# Nanobody designs against a helix-turn-helix protein

The target was a helix-turn-helix domain-containing protein from Synechococcaceae, possibly just one domain of it.

Target sequence: MVAGLSCLTPERVPSPGELLRTELERRGWSQSKLALLCGVSMTTVNRVISNRRGITPRLDAVLHRVLGSEPGYWLACNQRYRRSLGVRSAG

Starting nanobody (both chains numbered sequentially, with no antibody scheme): QVQLVESGGGLVQAGGSLRLSCAASGSISGIIALGWYRQAPGKQRDFLAVINSGGNTDYADSVKGRFTISRDNAKNTAYLQMNSLKVEDTAVYYCAAYDLGVGLKQYWGQGTQVTVSS

This is the structural model for those sequences.
Amino acid sequence: MVAGLSCLTPERVPSPGELLRTELERRGWSQSKLALLCGVSMTTVNRVISNRRGITPRLDAVLHRVLGSEPGYWLACNQRYRRSLGVRSAG
Amino acid sequence: QVQLVESGGGLVQAGGSLRLSCAASGSISGIIALGWYRQAPGKQRDFLAVINSGGNTDYADSVKGRFTISRDNAKNTAYLQMNSLKVEDTAVYYCAAYDLGVGLKQYWGQGTQVTVSS
Repeated sequence: MVAGLSCLTPERVPSPGELLRTELERRGWSQSKLALLCGVSMTTVNRVISNRRGITPRLDAVLHRVLGSEPGYWLACNQRYRRSLGVRSAG
Repeated sequence: QVQLVESGGGLVQAGGSLRLSCAASGSISGIIALGWYRQAPGKQRDFLAVINSGGNTDYADSVKGRFTISRDNAKNTAYLQMNSLKVEDTAVYYCAAYDLGVGLKQYWGQGTQVTVSS
């Protein structure tokens, strides 16, 4: 989306947890199923979904393989979200 | 490259039980999980249960407590024990396999009919 359009503002930047939750809903997957398929703990998945943990390069690679996202997609989502928080907090 | 063959479907009275089997064969070294779905007439295919090679499981809320997934790794076979069956459980039941690869390749069986009569 072009940055000059009114549909995208810092307060409208979705968190990685929101995006992942939406993807799970689209697939009909529980957090448990995602953890099982990714080979990670339920605690890890829960913390990412609730935005208590960011996306690491290692987790991005696993999500790429399991969900079919472009390599780096989830890591980039995390970086955009964190940047949007800095803009809002300055305000 | 992966073939999945379901068996064990049939006609059963409400309150009864059935055990479905799904045998995986072919190029199965990359399979990390086996699962079960069902599709009732006029509805979307719904997730029921999944089990990975380590024995970890997950279930749809609608079947928790009534259905149990298990597997025999030596036979590359997954089972779905279905208890306390209801008319609403009537559907074609499909086995699925999840294989390593970009996007987590998914294979499907041909399906087995389960019909629950009142």

All structures and binding outcomes here were computed, not measured.

## Design 1: D58S + Y98F

The starting nanobody, the initial working design, could not be placed reliably on the target, so neither its CDR2 Asp58 nor its CDR3 Tyr98 had known partners. Removing the former's charge and the latter's hydroxyl was predicted to impair binding. The placement stayed uncertain.

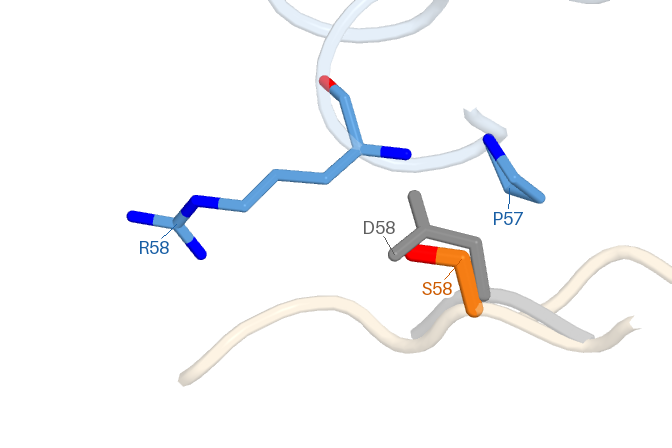
D58S near target Pro57 and Arg58, with the old binder overlaid on the new pose (old side chain gray, new orange, target residues blue). Throughout, dashed lines are the polar contacts of just the one model drawn; the text counts only contacts that most of the models share.

## Design 2: S53R + V102Y

Nanobody Ser53 in CDR2 and Val102 in CDR3, both without assignable contacts, received larger side chains. The pair was computed to be unfavorable, and no dependable interface emerged to explain why.

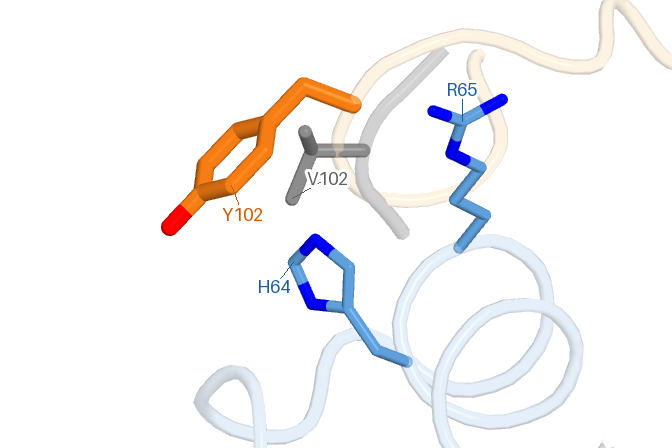
V102Y with target His64 and Arg65.

## Design 3: N52H

An imidazole replaced the amide of nanobody Asn52, a CDR2 residue with no established partner. Binding was predicted to be impaired, and the orientation remained unsettled.

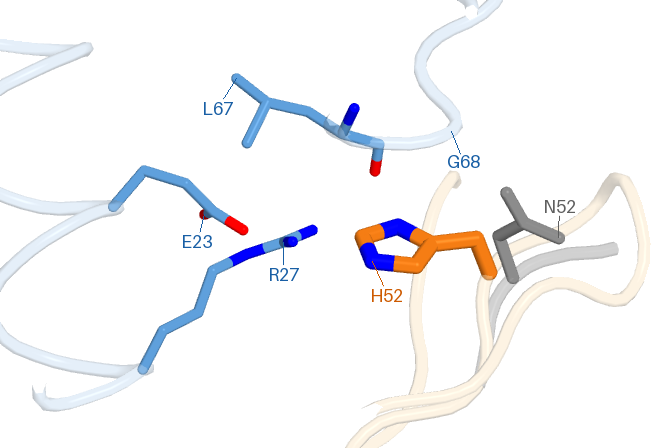
N52H near target Glu23, Arg27, Leu67 and Gly68, with the old binder overlaid on the new pose.

## Design 4: Y98S

Nanobody Tyr98, its contacts still undefined, gave up its ring for a short polar side chain. This was computed to be unfavorable, with no trustworthy pose from which to read a cause.

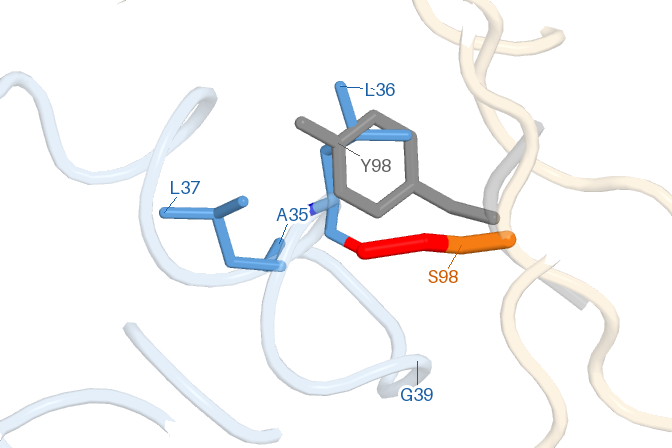
Y98S near target Ala35, Leu36, Leu37 and Gly39, with the old binder overlaid on the new pose.

## Design 5: N52R

Here nanobody Asn52, still without a known partner, became a long, positively charged arginine. Like histidine, it was predicted to impair binding and left the docking ambiguous.

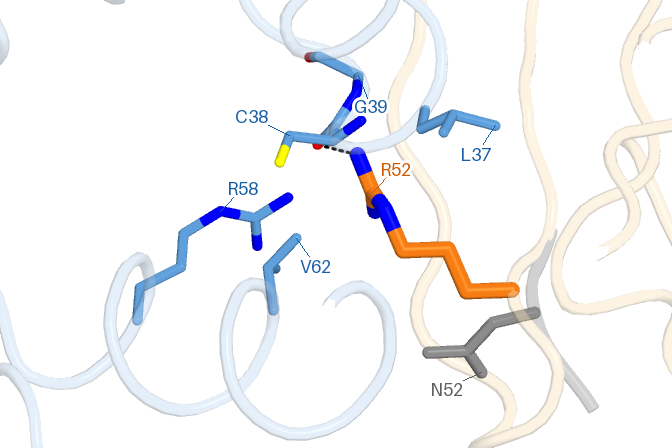
N52R near target Leu37, Cys38, Arg58 and Val62, with the old binder overlaid on the new pose.

## Design 6: I32T + V102I

Nanobody Ile32 in CDR1 became smaller and more polar, while Val102 gained a carbon; neither had defined contacts. The combination was computed to be unfavorable, and the complex stayed unresolved.

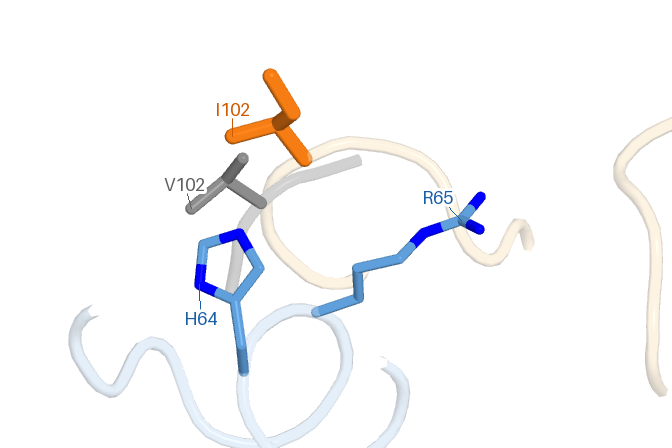
V102I with target His64 and Arg65.

## Design 7: I32F

Nanobody Ile32, with no reliable neighbors on the target, was exchanged for an aromatic residue. The replacement was predicted to impair binding, again without a credible pose. The starting sequence remained the working design.

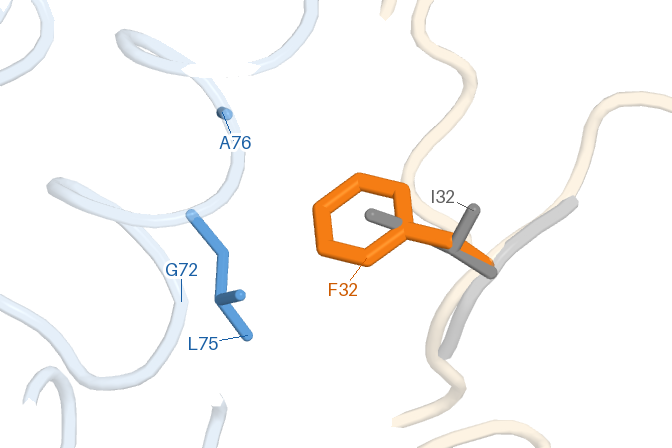
I32F near target Gly72, Leu75 and Ala76, with the old binder overlaid on the new pose.

## Design 8: N56A + V102G

Nanobody Asn56 in CDR2 was trimmed to alanine, and Val102 lost its side chain altogether. Neither had an identifiable partner beforehand. The pair was predicted to improve binding greatly and became the working design.

The nanobody now settled against the target helices bearing Leu36 and Arg65. Its Ala56 only grazed target Leu36, while the Gly102 backbone hydrogen-bonded to target Arg65. Glycine may have let CDR3 bend or approach in a way that valine, isoleucine and tyrosine could not, although the effect of Ala56 was never separated from it.

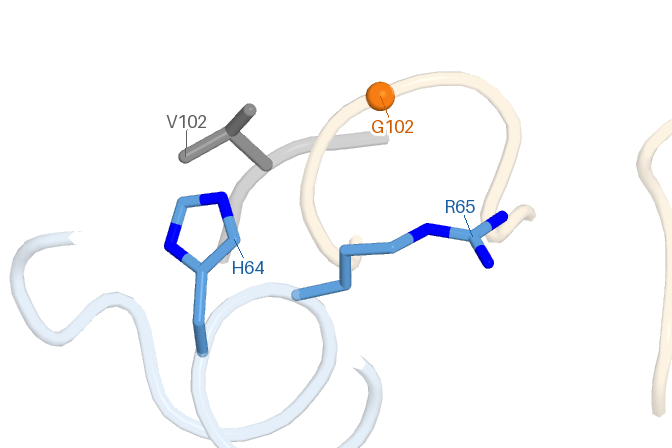
V102G with target His64 and Arg65.

## Design 9: Y98W + G103Q

In the working design, nanobody Tyr98 hydrogen-bonded to target Lys33 and lay against Lys33 and Leu37, while CDR3 Gly103 brushed target Arg65. Enlarging both was computed to be strongly unfavorable, and the defined pose disappeared. Tryptophan lacks tyrosine's hydroxyl and needs more room, a plausible cause, but the glutamine could also have contributed.

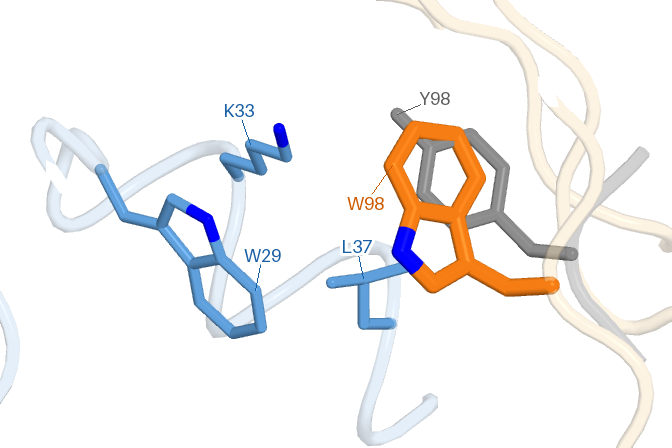
Y98W with target Trp29, Lys33 and Leu37.

## Design 10: N52L + L100S

Nanobody Asn52 rested on target Leu36 and hydrogen-bonded to its backbone. CDR3 Leu100 packed against target Arg65 and Val66, with a backbone hydrogen bond to Arg65. Making the first apolar and the second polar was predicted to impair binding severely. No reliable pose survived. Leucine's side chain cannot hydrogen-bond and serine offers little hydrophobic surface, so either replacement could have been responsible.

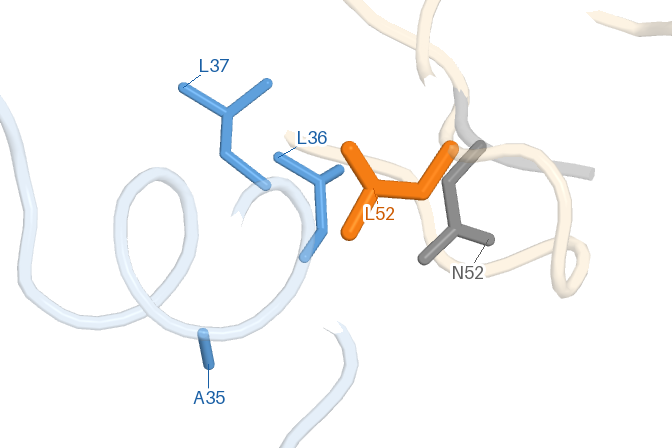
N52L near target Ala35, Leu36 and Leu37, with the variant overlaid on the earlier pose.

## Design 11: I28T + L100F

Nanobody Ile28 in CDR1, which had no persistent target contact, became threonine, and Leu100, against target Arg65 and Val66, became phenylalanine. This was computed to be highly unfavorable, leaving the placement uncertain. The site may suit a branched aliphatic chain better than a rigid ring, though an indirect effect of Thr28 could not be excluded.

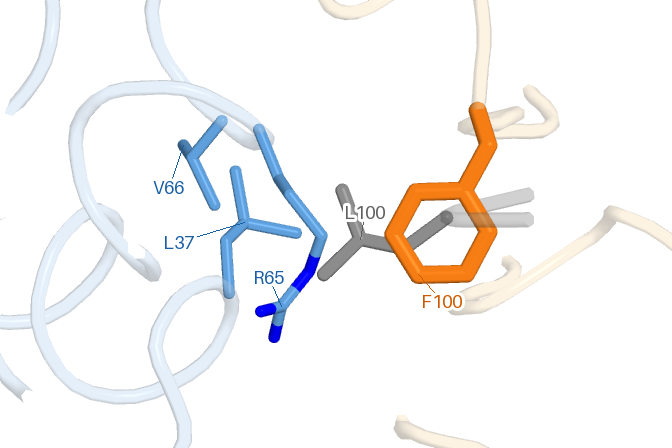
L100F with target Leu37, Arg65 and Val66.

## Design 12: D58Y

Nanobody Asp58 hydrogen-bonded to target Ser30 and sat against Ser32, at the start of a helix. Tyrosine here was predicted to impair binding sharply, and the docking became unreliable. A compact carboxylate suits a serine hydrogen-bond donor and the partial positive charge at a helix's amino end; the bulky, neutral ring probably could not substitute.

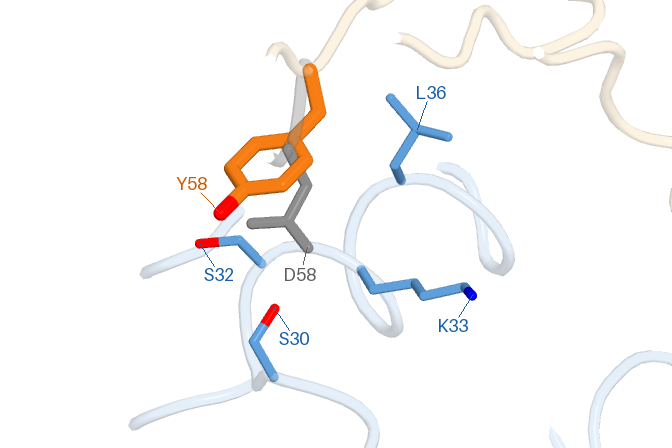
D58Y with target Ser30, Ser32, Lys33 and Leu36.

## Design 13: L104M

Nanobody Leu104 in CDR3 nestled against target Trp29 and Val66 and shared a main-chain hydrogen bond with Arg65. Methionine, similarly hydrophobic, was computed to be very unfavorable, and the pose was lost. Shape presumably mattered: a flexible, unbranched chain may fill this spot less snugly and anchor the backbone less firmly.

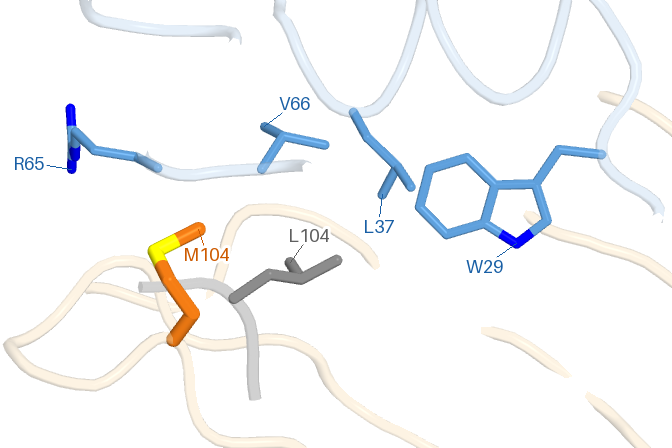
L104M near target Trp29, Leu37, Arg65 and Val66, with the variant overlaid on the earlier pose.

## Design 14: S53R + G54A

Nanobody Ser53 and Gly54, neighbors in CDR2, had no lasting contact with the target. Replacing both was predicted to improve binding, and this became the working design.

Neither new residue engaged the target steadily, although the backbone of nanobody Gly101 gained a hydrogen bond to target Arg65. The local contacts did not explain the gain; a change in loop conformation was one possibility. S53R had also been in the unfavorable second design, with a different partner and background, so its own effect remained unknown.

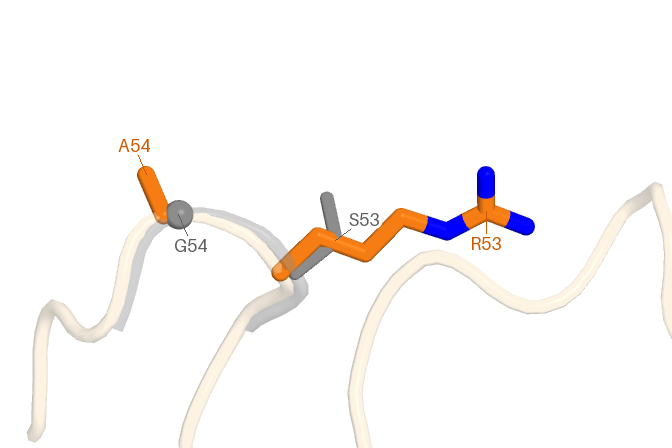
S53R + G54A, with no target residue close enough to be drawn.

## Design 15: A56Y + L100Y

Tyrosines replaced nanobody Ala56, which lightly touched target Leu36, and Leu100, which lay on target Arg65 and Val66. Together they were computed to be strongly unfavorable, and no clear pose remained. This echoed the phenylalanine result at position 100, but crowding by Tyr56 was also possible.

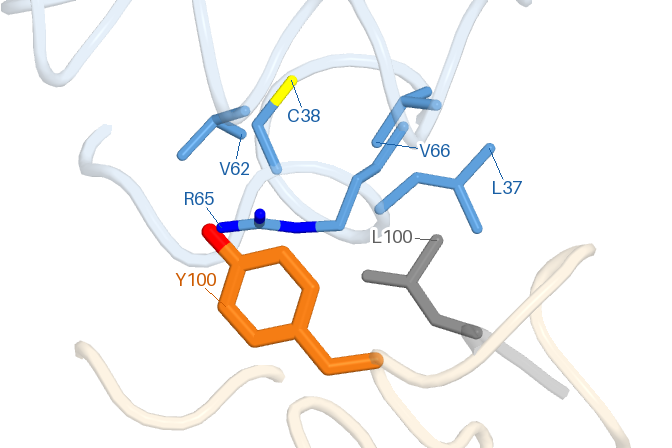
L100Y with target Leu37, Cys38, Val62, Arg65 and Val66.

## Design 16: V50N + D58G

Nanobody Val50 in CDR2 packed against target Leu36, while Asp58 hydrogen-bonded to target Ser30 and contacted Ser32 and Lys33. The replacements were predicted to impair binding substantially. The nanobody lost its defined position, perhaps because asparagine put a polar amide against leucine, because glycine removed the carboxylate, or both.

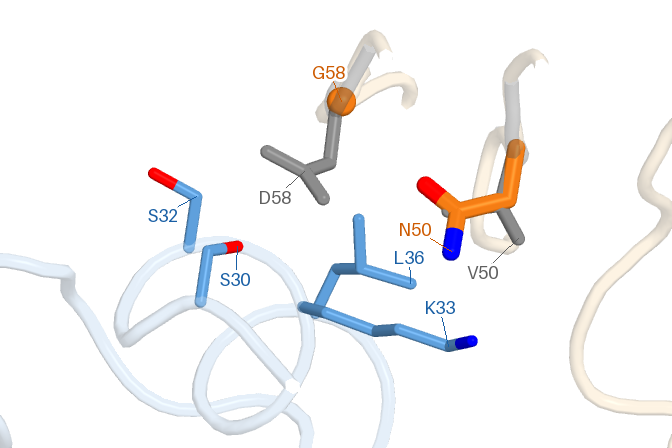
V50N + D58G near target Ser30, Ser32, Lys33 and Leu36, with the variant overlaid on the earlier pose.

## Design 17: G103Y

Nanobody Gly103, which only skimmed target Arg65, became tyrosine. This single replacement was computed to be favorable and was kept.

Tyr103 lay against target His64, Arg65 and Gly68 and hydrogen-bonded to the backbone of Ser69. The bond from nanobody Gly101 to target Arg65 disappeared, but the new contacts apparently outweighed it. A ring tipped with a hydroxyl seemed well suited to covering this helix end and reaching the following loop. The room available here also suggested that Gln103 had not failed in design 9 through size alone.

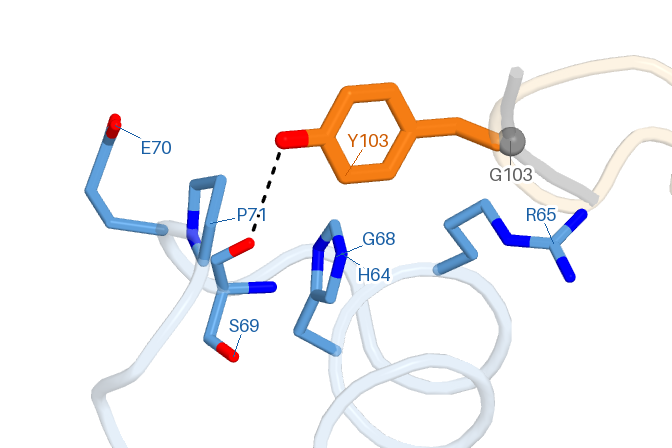
G103Y with target His64, Arg65, Gly68, Ser69, Glu70 and Pro71.

## The resulting nanobody

Design 17 was the best overall, carrying S53R + G54A + N56A + V102G + G103Y. It had a confidently modelled interface and was predicted to bind far better than the start.

Final sequence: QVQLVESGGGLVQAGGSLRLSCAASGSISGIIALGWYRQAPGKQRDFLAVINRAGATDYADSVKGRFTISRDNAKNTAYLQMNSLKVEDTAVYYCAAYDLGGYLKQYWGQGTQVTVSS

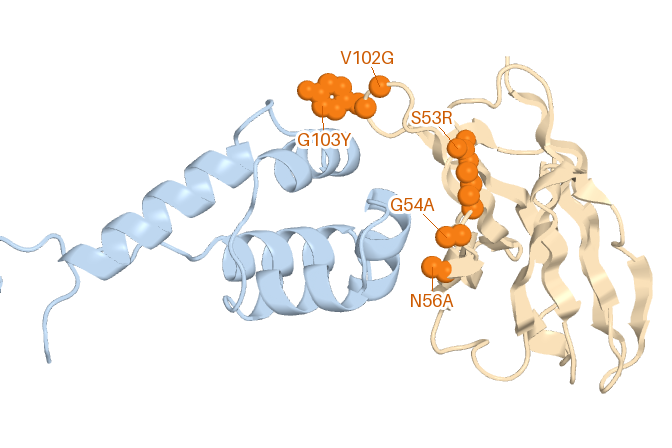
The whole final complex, with the target pale blue, the nanobody pale orange and side chains differing from the start as orange spheres.

## What the predictions favored

On the target's Ser32 to Leu37 helix, the predictions favored compact apolar packing bordered by hydrogen bonds. Nanobody Val50 and Ile32 covered target Leu36 and Leu37, respectively. The nanobody's Asn52 amide reached the Leu36 backbone, its Asp58 carboxylate met Ser30, and its Tyr98 and framework Tyr37 both hydrogen-bonded to Lys33. Ile32 was varied only before a pose emerged, and Tyr37 never.

Around target Arg65, they favored a close-fitting CDR3 backbone, with hydrogen bonds from nanobody positions 100, 102 and 104. The preferred side chains were leucines at 100 and 104 against target Val66, with Leu104 also on Trp29, glycine at 102, and tyrosine at 103 reaching toward target Ser69.

The clearest replacements to avoid were tyrosine at nanobody position 58 and methionine at 104, each alone predicted to impair binding severely. Paired replacements also argued, less conclusively, against serine or aromatics at 100, tryptophan at 98, a polar residue at 50, and loss of the amide at 52 or the carboxylate at 58. Added bulk was favored where a glycine had left target surface uncovered, while the established contacts were best preserved.